# Fitting a minibinder to an ArsR family regulator

An arginine stands on one of the target's helices, a positive charge among oily neighbours. It belongs to the binding site on a bacterial ArsR family transcriptional regulator, approached here by a 67-residue minibinder. All structures and binding outcomes below are computed, and none is measured.

Target sequence: MIKAVAISAFGALAHEHRLQVFRMLIRKGPGGISAGDIAHRLGVPPSSLSFHLGQLERAGLIKSWRDQRRIIYAADIDGTRRVLTFLTEDCCDGHPEICGGLIAGNKARKGTPQRN

Starting binder: SKSDKELMYEALGLFFEVVGRLMKARKAGDEERAERLAAKVMRILRAFKEGGPERMLETAEEIMAEQ

This is the structural model for those sequences.
């Protein structure tokens, strides 16, 4: 089972800046946005952005390529589709607690009943 | 009609808007709002499973209009 891939992807999006970056890239579409422009729009240091972009790329949610002297990032639609497909196979088919827990920022559950 | 990729971009845009609202509700401790938003997230995911990006987009648009 590839449950770990979906968990990693939601973990990568469980940060305000990373979610902002991902949504920014989705809105832009396949042409993408340079790392410099992303840093400027977010108002964050380049080193902080580099870390966030790495987390998103490792999770398969974004991809990058070089355009001359710039690195361009875009949403990885195929990777994101795979994450959604995995989630819908487990969560919607009788395991909604998996998605709820991951989205809930799964800090020590309060003894939630086994049902769900 | 739009291509599969165009539908995916639009559907994901709205879906992650709802996810963002869910995260904000949880940070604010608004448990009831977070629970309603989580159910909306699940509804969009089910639509994707049953009808792909077209159903996902349609469902996400309905959810955004309910606010």
């Amino acid at each position: 089972m590839i449950k770990a891939v979906a968990i990693s992807a939601f973990g990568a999006l469980a940060h305000e800046h990373r979610l902002q970056v991902f949504r920014m890239l989705i809105r832009k579409g396949p042409g993408g946005i340079s790392a410099g422009d992303i840093a400027h729009r977010l108002g964050v240091p380049p080193s902080s952005l580099s870390f966030h972009l790495g987390q998103l790329e490792r999770a398969g949610l974004i991809k990058s390529w070089r355009d001359q002297r710039r690195i361009i990032y875009a949403a990885d639609i195929d990777g994101t589709r795979r994450v959604l497909t995995f989630l819908t196979e487990d969560c919607c088919d009788g395991h909604p607690e998996i998605c709820g827990g991951l989205i809930a920022g799964n800090k020590a559950r309060k003894g939630t009943p086994q049902r769900n | 009609s739009k291509s599969d990729k165009e539908l995916m971009y639009e559907a994901l845009g709205l879906f992650f808007e709802v996810v963002g609202r869910l995260m904000k509700a949880r940070k604010a401790g608004d448990e009831e709002r977070a629970e309603r938003l989580a159910a909306k997230v699940m509804r969009i995911l089910r639509a994707f499973k049953e009808g792909g990006p077209e159903r996902m987009l349609e469902t996400a648009e309905e959810i955004m209009a309910e606010q």

The binder's first helix supplies most of the starting interface, with hydrophobic side chains set among salt bridges to target Arg23 and Arg81. Its second helix lies against the region around target Thr88, and its third touches target Leu84. Each round makes substitutions in the template, meaning the best design so far.

Round 1. Flagging binder Tyr9 to Ala with Leu45 to Arg: predicted to bind far more loosely than the template. Tyr9, on the first helix, rests against target Ile26, Gly29, Pro30 and Ile77, while Leu45, on the second, meets target Thr88. The variant cannot be placed reliably. Losing a ring or putting charge near a hydrophobic surface could each be responsible.

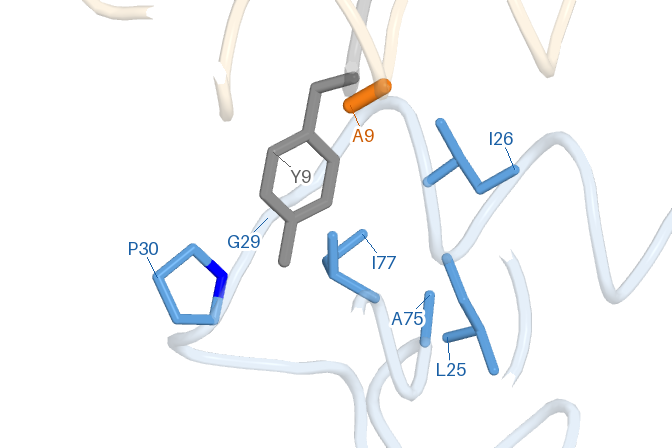
Binder Tyr9 to Ala, with the old side chain in gray, the new in orange, and target residues including Ile26, Pro30 and Ile77 in blue. Dashes in these pictures mark polar contacts in a single prediction; a bond that most other predictions lack is treated as absent in the text.

Round 2. The binder with Asp4 to Leu and Val41 to Leu is a much weaker predicted hit than the template. Leucine cannot reproduce Asp4's salt bridge to target Arg81, and Val41, on the second helix, only grazes target Ile103. No trustworthy complex emerges, so the new contacts are unknown.

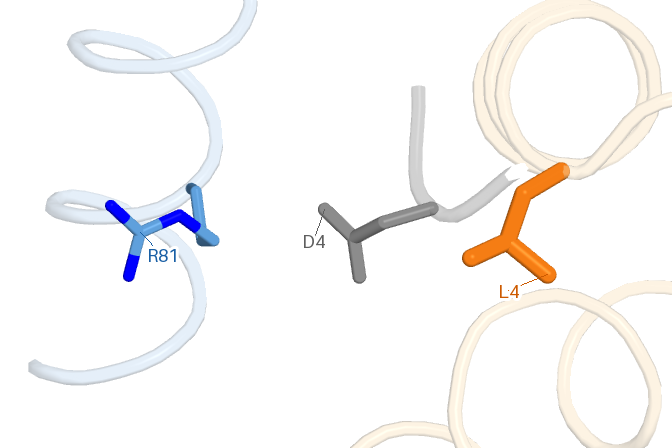
Binder Asp4 to Leu, beside target Arg81.

Round 3. In this model, Gly13 to Asp appears to leave the binder better at binding the target. The first-helix glycine hardly reaches target Ile26. Aspartate forms salt bridges with target Arg23 and Arg27, plus a backbone hydrogen bond to Arg23, and binder Val41 settles against target Ile103. Placing a negative charge by two positive ones likely explains the gain. This becomes the template.

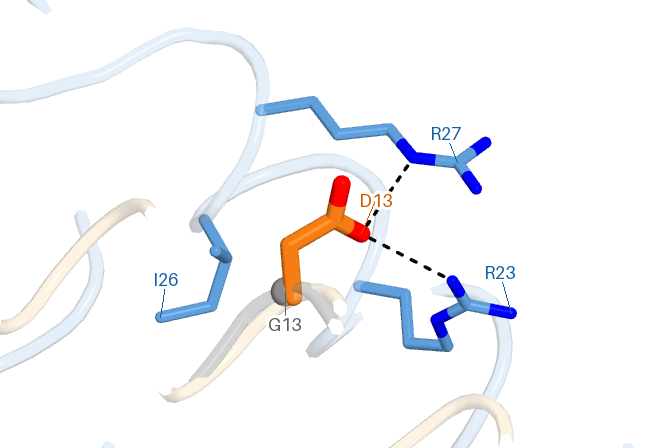
Binder Gly13 to Asp, with target Arg23, Ile26 and Arg27.

Round 4. After Asp4 to Trp and Tyr9 to Arg, the binder is expected to lose affinity relative to the template. Tryptophan lies against target Ile77, Asp78 and Arg81 but forfeits the salt bridge. Of the tyrosine's partners, arginine keeps only target Ile26. Binder Lys5 gains contact with target Ile77 and a salt bridge to Asp78, apparently too little to compensate.

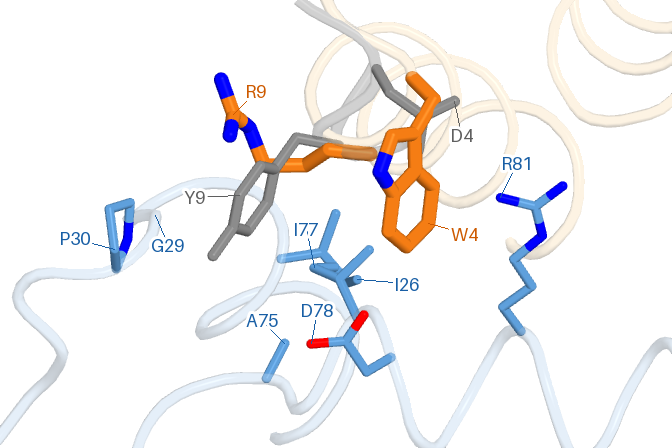
Binder Tyr9 to Arg and Asp4 to Trp, with target Ile26, Ile77, Asp78 and Arg81.

Round 5. Once Asp4 to Asn is in place, the modelled binder holds the target more loosely. Asparagine is similar in shape but neutral, and the salt bridge to target Arg81 dwindles to a faint touch. Binder Met42 also loses target Cys91. This single substitution suggests that the charge at position 4 matters.

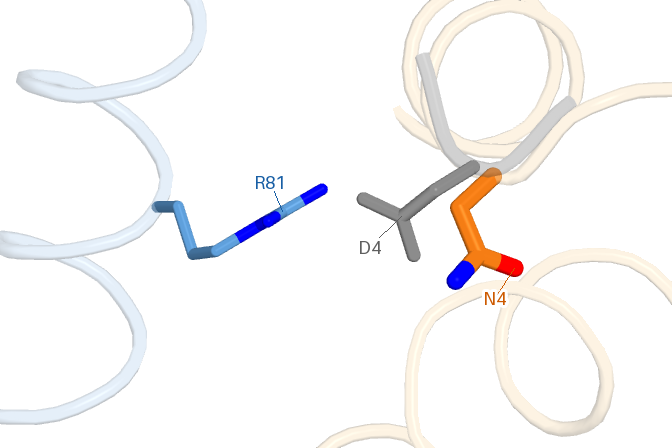
Binder Asp4 to Asn, beside target Arg81.

Round 6. For binder Tyr9 to His, the prediction is that binding worsens sharply. Histidine stays against target Ile26 and hydrogen-bonds to its backbone, but gives up target Gly29, Pro30 and Ile77. The smaller, more polar ring seems unable to span the patch that tyrosine covers.

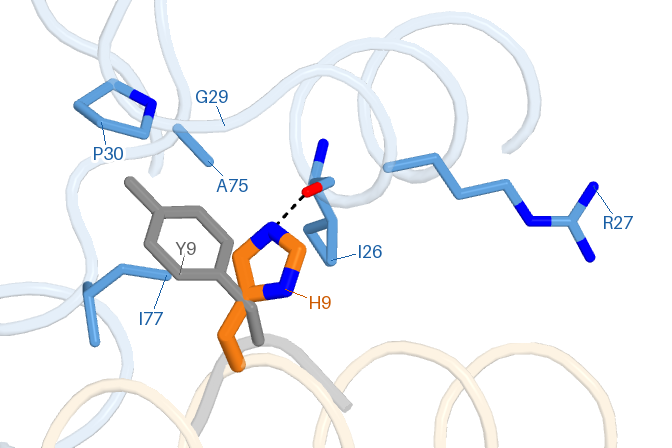
Binder Tyr9 to His, with target Ile26, Gly29, Pro30 and Ile77.

Round 7. Flagging binder Met8 to Glu with Tyr9 to Phe: computed to be far looser than the template. Met8 leans on target Ile77 and Arg81. Glutamate keeps Ile77 and pairs with Arg81, but binder Asp4 loses its own bridge to that arginine. Phenylalanine, lacking tyrosine's hydroxyl, holds target Ile26 and Ile77 but loses the loop residues Gly29 and Pro30. Either change could be costly.

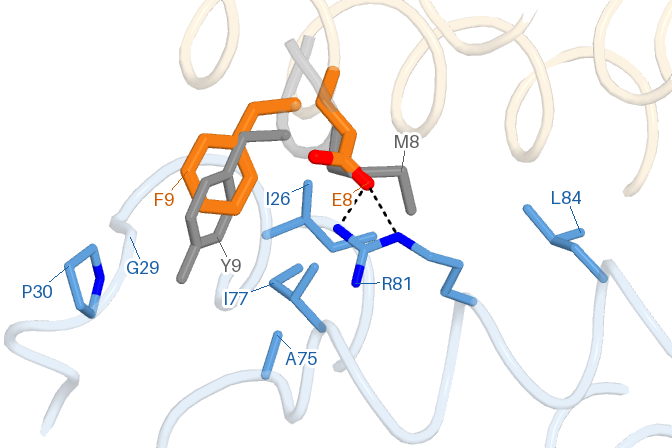
Binder Tyr9 to Phe and Met8 to Glu, with target Ile26, Pro30, Ile77 and Arg81.

Round 8. The binder with Tyr9 to Ile and Leu22 to Gln is a weaker predicted hit than the template. Isoleucine retains only target Ile77 from the tyrosine's patch. Further along the first helix, glutamine exchanges leucine's packing against target Ile103 for a hydrogen bond to its backbone. Reduced hydrophobic contact at either position may explain the loss.

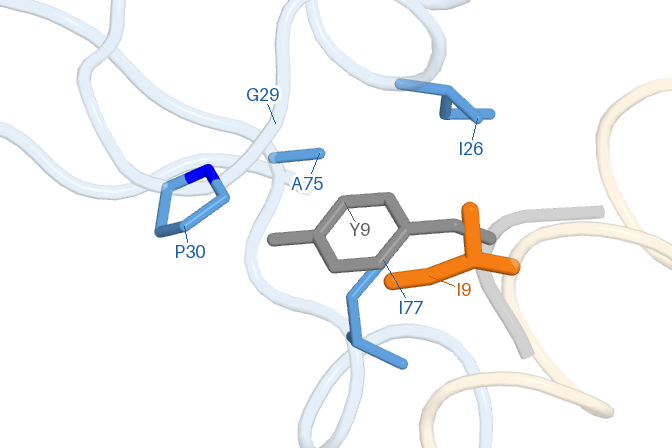
Binder Tyr9 to Ile, with target Ile26, Pro30 and Ile77.

Round 9. In this model, Glu17 to Val and Arg26 to Leu appear to leave the binder much worse at binding. Valine loses the glutamate's salt bridge and scarcely reaches target Arg23. Near the end of the first helix, binder Arg26 rests on target Ala104, whereas leucine finds no lasting partner. Both positions may need a long, polar side chain.

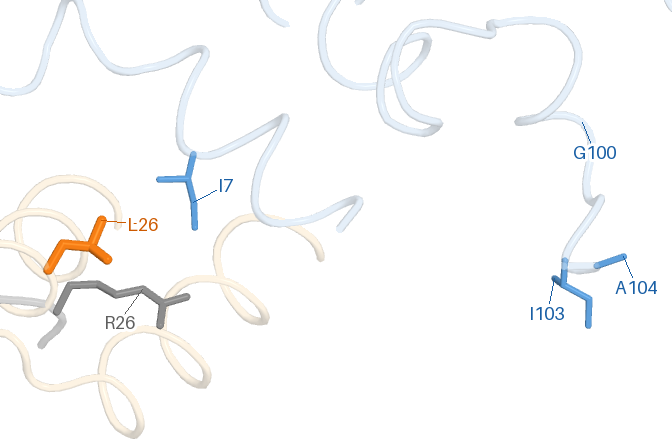
Binder Arg26 to Leu, with target Gly100, Ile103 and Ala104.

Round 10. After Phe15 to Met and Arg26 to Lys, the binder shows a large predicted loss in affinity. Methionine gives up the first-helix ring's contact with target Phe10 and only brushes Leu84. Lysine keeps the charge but merely skims target Ala104 and Asn106. Binder Leu22 and Met42 also lose target Ile103 and Cys91, respectively, so these conservative changes seem to loosen packing elsewhere.

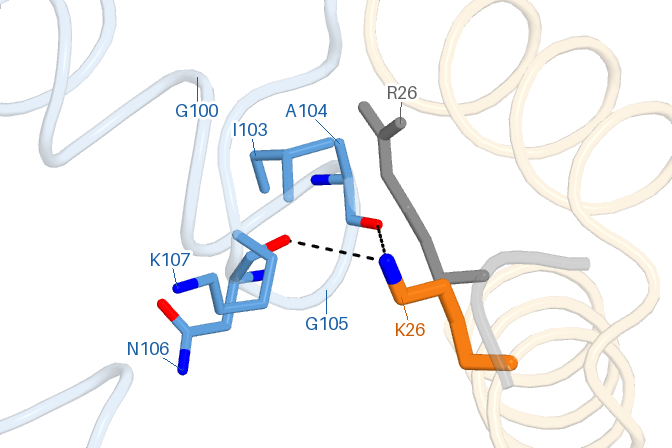
Binder Arg26 to Lys, with target Ile103, Ala104 and Asn106.

Round 11. Once Phe15 to Gln and Leu45 to Trp are made, the binder is expected to bind far more loosely. Glutamine loses target Phe10. Tryptophan keeps leucine's contact with target Thr88 and adds Leu84, Leu87, Cys99, Leu102 and Ile103, while binder Met42 loses target Cys91. The missing ring at position 15 or crowding at 45 may outweigh the added contacts.

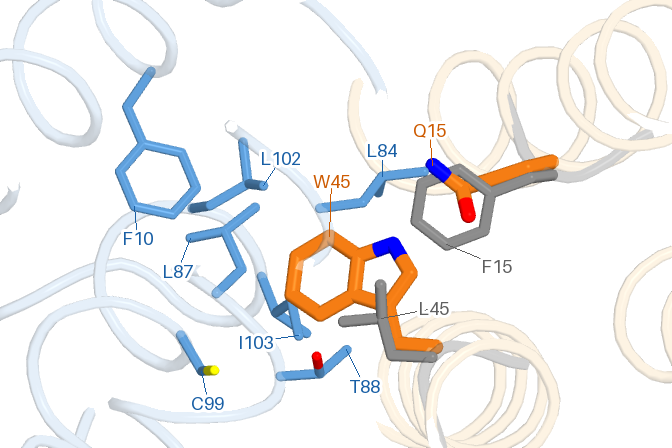
Binder Leu45 to Trp and Phe15 to Gln, with target Phe10, Leu84, Thr88 and Leu102.

Round 12. For binder Arg26 to Gly with Met42 to Leu, the computed result is that binding worsens. Glycine leaves little of the contact with target Ala104 and generally destabilizes helices. On the second helix, branched leucine keeps methionine's contact with target Cys99 but swaps Cys91 for Pro96. The two effects cannot be separated.

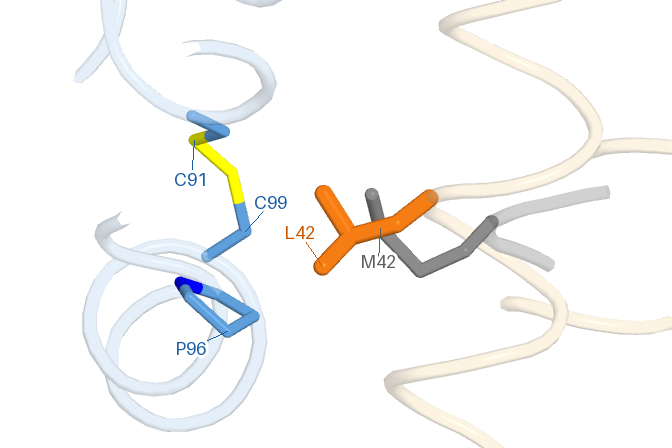
Binder Met42 to Leu, with target Cys91, Pro96 and Cys99.

Round 13. Flagging binder Lys5 to Arg with Met23 to Phe: predicted to be tighter than the template. Both sit on the first helix. Methionine meets only target Ala14, while phenylalanine also reaches target Phe10 and Leu13. Position 5 remains marginal, grazing target Asp78 and now Ile77, and binder Phe15 gains target Leu84. The ring's hydrophobic fit is a plausible reason, though it is not tested alone. Both substitutions enter the template.

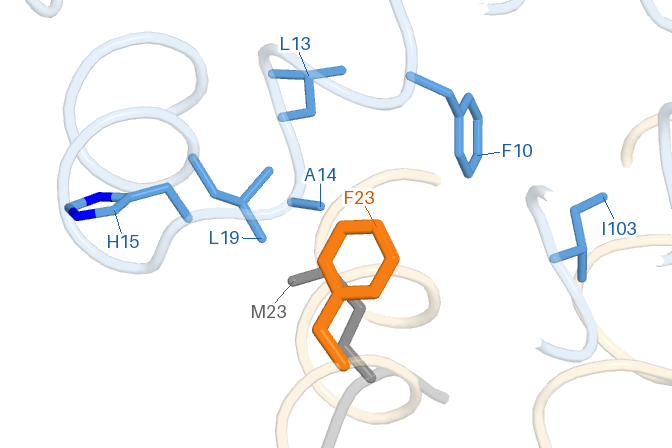
Binder Met23 to Phe, with target Phe10, Leu13 and Ala14.

Round 14. The binder with Ala38 to Arg and Leu45 to Phe is a weaker modelled hit than the template. On the second helix, position 38 shifts from target Ile103 to Ala104. Phenylalanine adds target Leu84, Leu87 and Cys99 to the existing Thr88 contact, but binder Phe15 loses Leu84 and binder Met42 loses target Cys91. The extra bulk may displace neighbouring side chains.

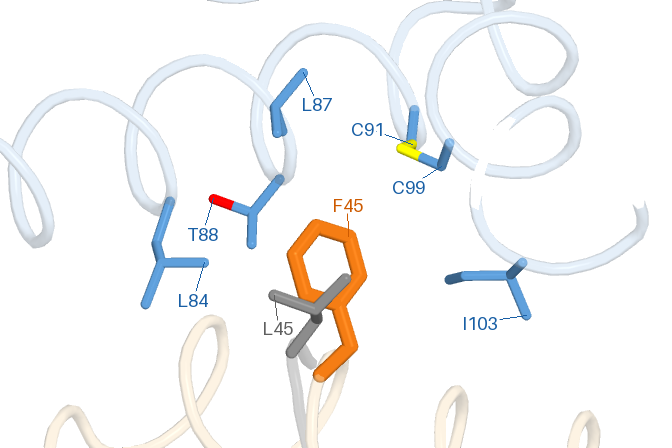
Binder Leu45 to Phe, with target Leu84, Leu87, Thr88 and Cys99.

Round 15. In this model, Met8 to Ala appears to leave the binder far worse at binding. Methionine stretches across target Ile77 and Arg81, while alanine hardly reaches Ile77. Binder Leu45 picks up target Leu84, but the long nonpolar side chain at position 8 seems worth much more.

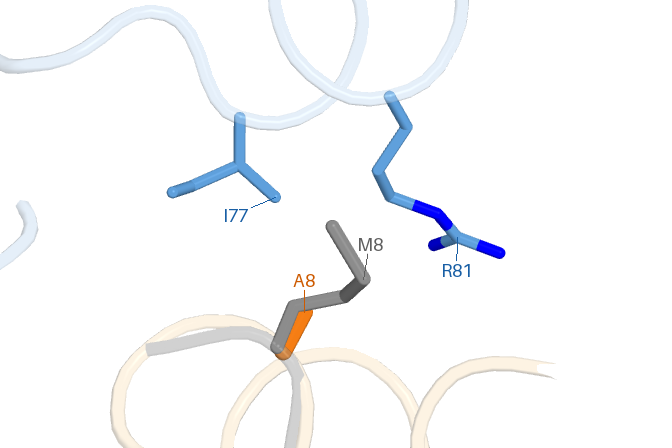
Binder Met8 to Ala, with target Ile77 and Arg81.

Round 16. After Phe23 to Leu and Val41 to Leu, the binder is predicted to lose affinity relative to the template. Position 23 keeps target Ala14 but loses Phe10 and Leu13, and position 41 lets go of target Ile103. Binder Lys49 also parts from target Cys92. Both replacements are hydrophobic, which points to shape as the problem.

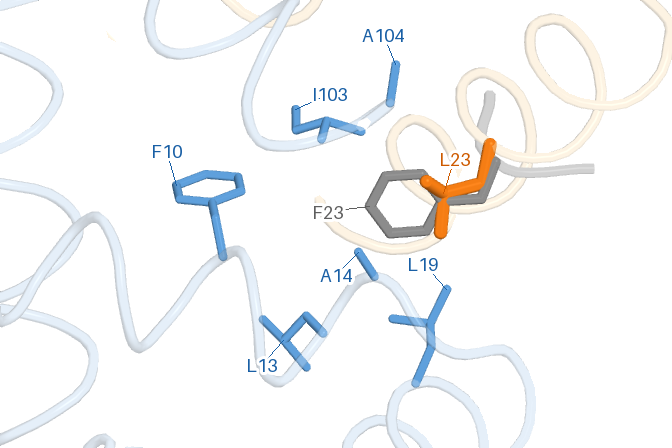
Binder Phe23 to Leu, with target Phe10, Leu13 and Ala14.

Round 17. Once Asp13 to Pro and Lys49 to Ile are in place, the binder is computed to bind much more loosely. Asp13 pairs with target Arg23 and Arg27, while second-helix Lys49 pairs with target Asp93 and lies against Thr88 and Cys92. The variant has no dependable bound structure. Neither replacement can form a salt bridge, and proline probably disrupts the first helix.

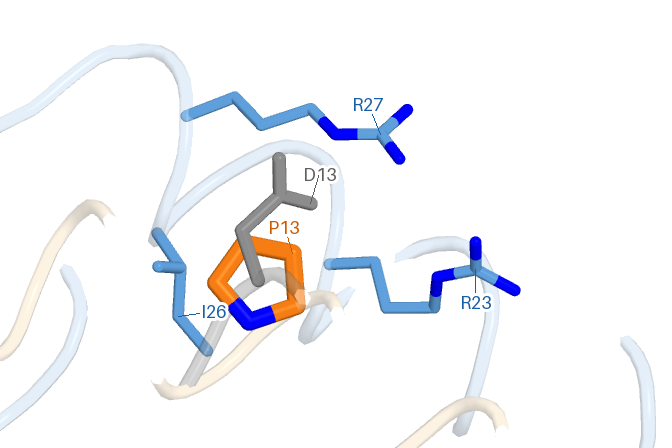
Binder Asp13 to Pro, with target Arg23, Ile26 and Arg27.

Round 18. For binder Phe16 to Ala with Lys27 to Arg, the prediction is that binding improves. The first-helix phenylalanine touches target Leu13, Leu19, Phe22 and Arg23, and alanine keeps only Arg23. Binder position 27 just brushes target Glu16 before and after. The contacts do not explain this gain. Both substitutions join the template.

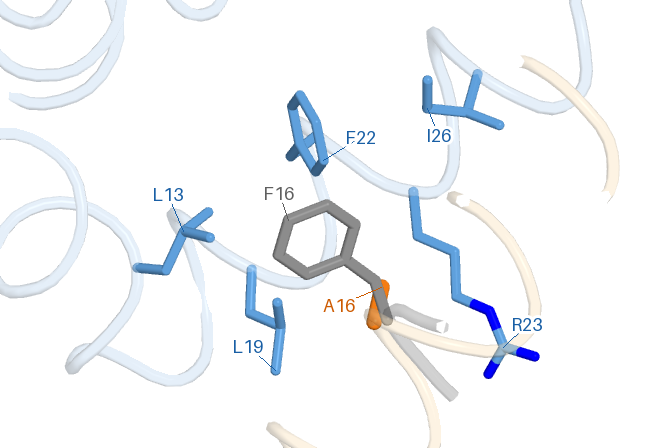
Binder Phe16 to Ala, with target Leu13, Leu19, Phe22 and Arg23.

The best design overall comes from round 18 and carries Lys5 to Arg, Gly13 to Asp, Phe16 to Ala, Met23 to Phe and Lys27 to Arg. It is predicted to bind far better than the start. In its confidently modelled interface, binder Arg5 now rests on target Ile77 and pairs with Asp78, although it also lies near the like charge of target Lys63.

Final binder: SKSDRELMYEALDLFAEVVGRLFKARRAGDEERAERLAAKVMRILRAFKEGGPERMLETAEEIMAEQ

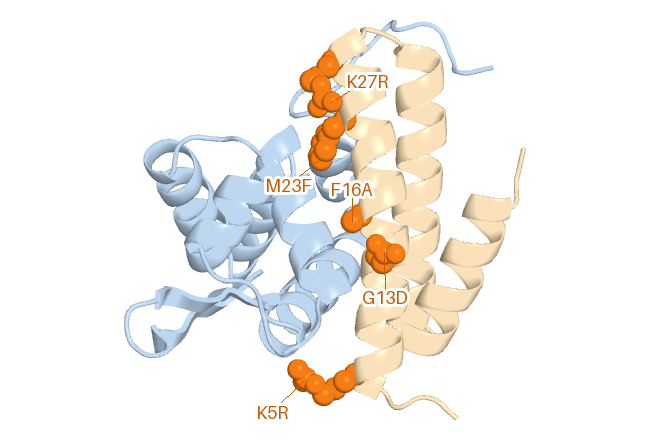
The final complex, with the target in pale blue, the binder in pale orange and side chains that differ from the start as orange spheres.

What does this target want from a binder? The predictions favor a first helix that answers the target's arginines with acids: Asp4 facing target Arg81, and Asp13 facing target Arg23 and Arg27. Between them, they favor a long nonpolar Met8 against target Ile77, and Tyr9 reaching the target's Gly29 and Pro30 loop. Single substitutions support all four choices.

Paired substitutions give less certain guidance. On the binder, the predictions favor aromatic rings at 15 and 23, Glu17 and Lys49 for their salt bridges, and Arg26 near target Ile103. They also favor keeping the nonpolar set of binder Leu22, Ala38, Val41, Met42 and Leu45, while alanine suffices at 16. The things to avoid appear to be removing paired charges, replacing Tyr9, shortening Met8, putting proline in the first helix, and adding bulk at position 45 simply to touch more of the target.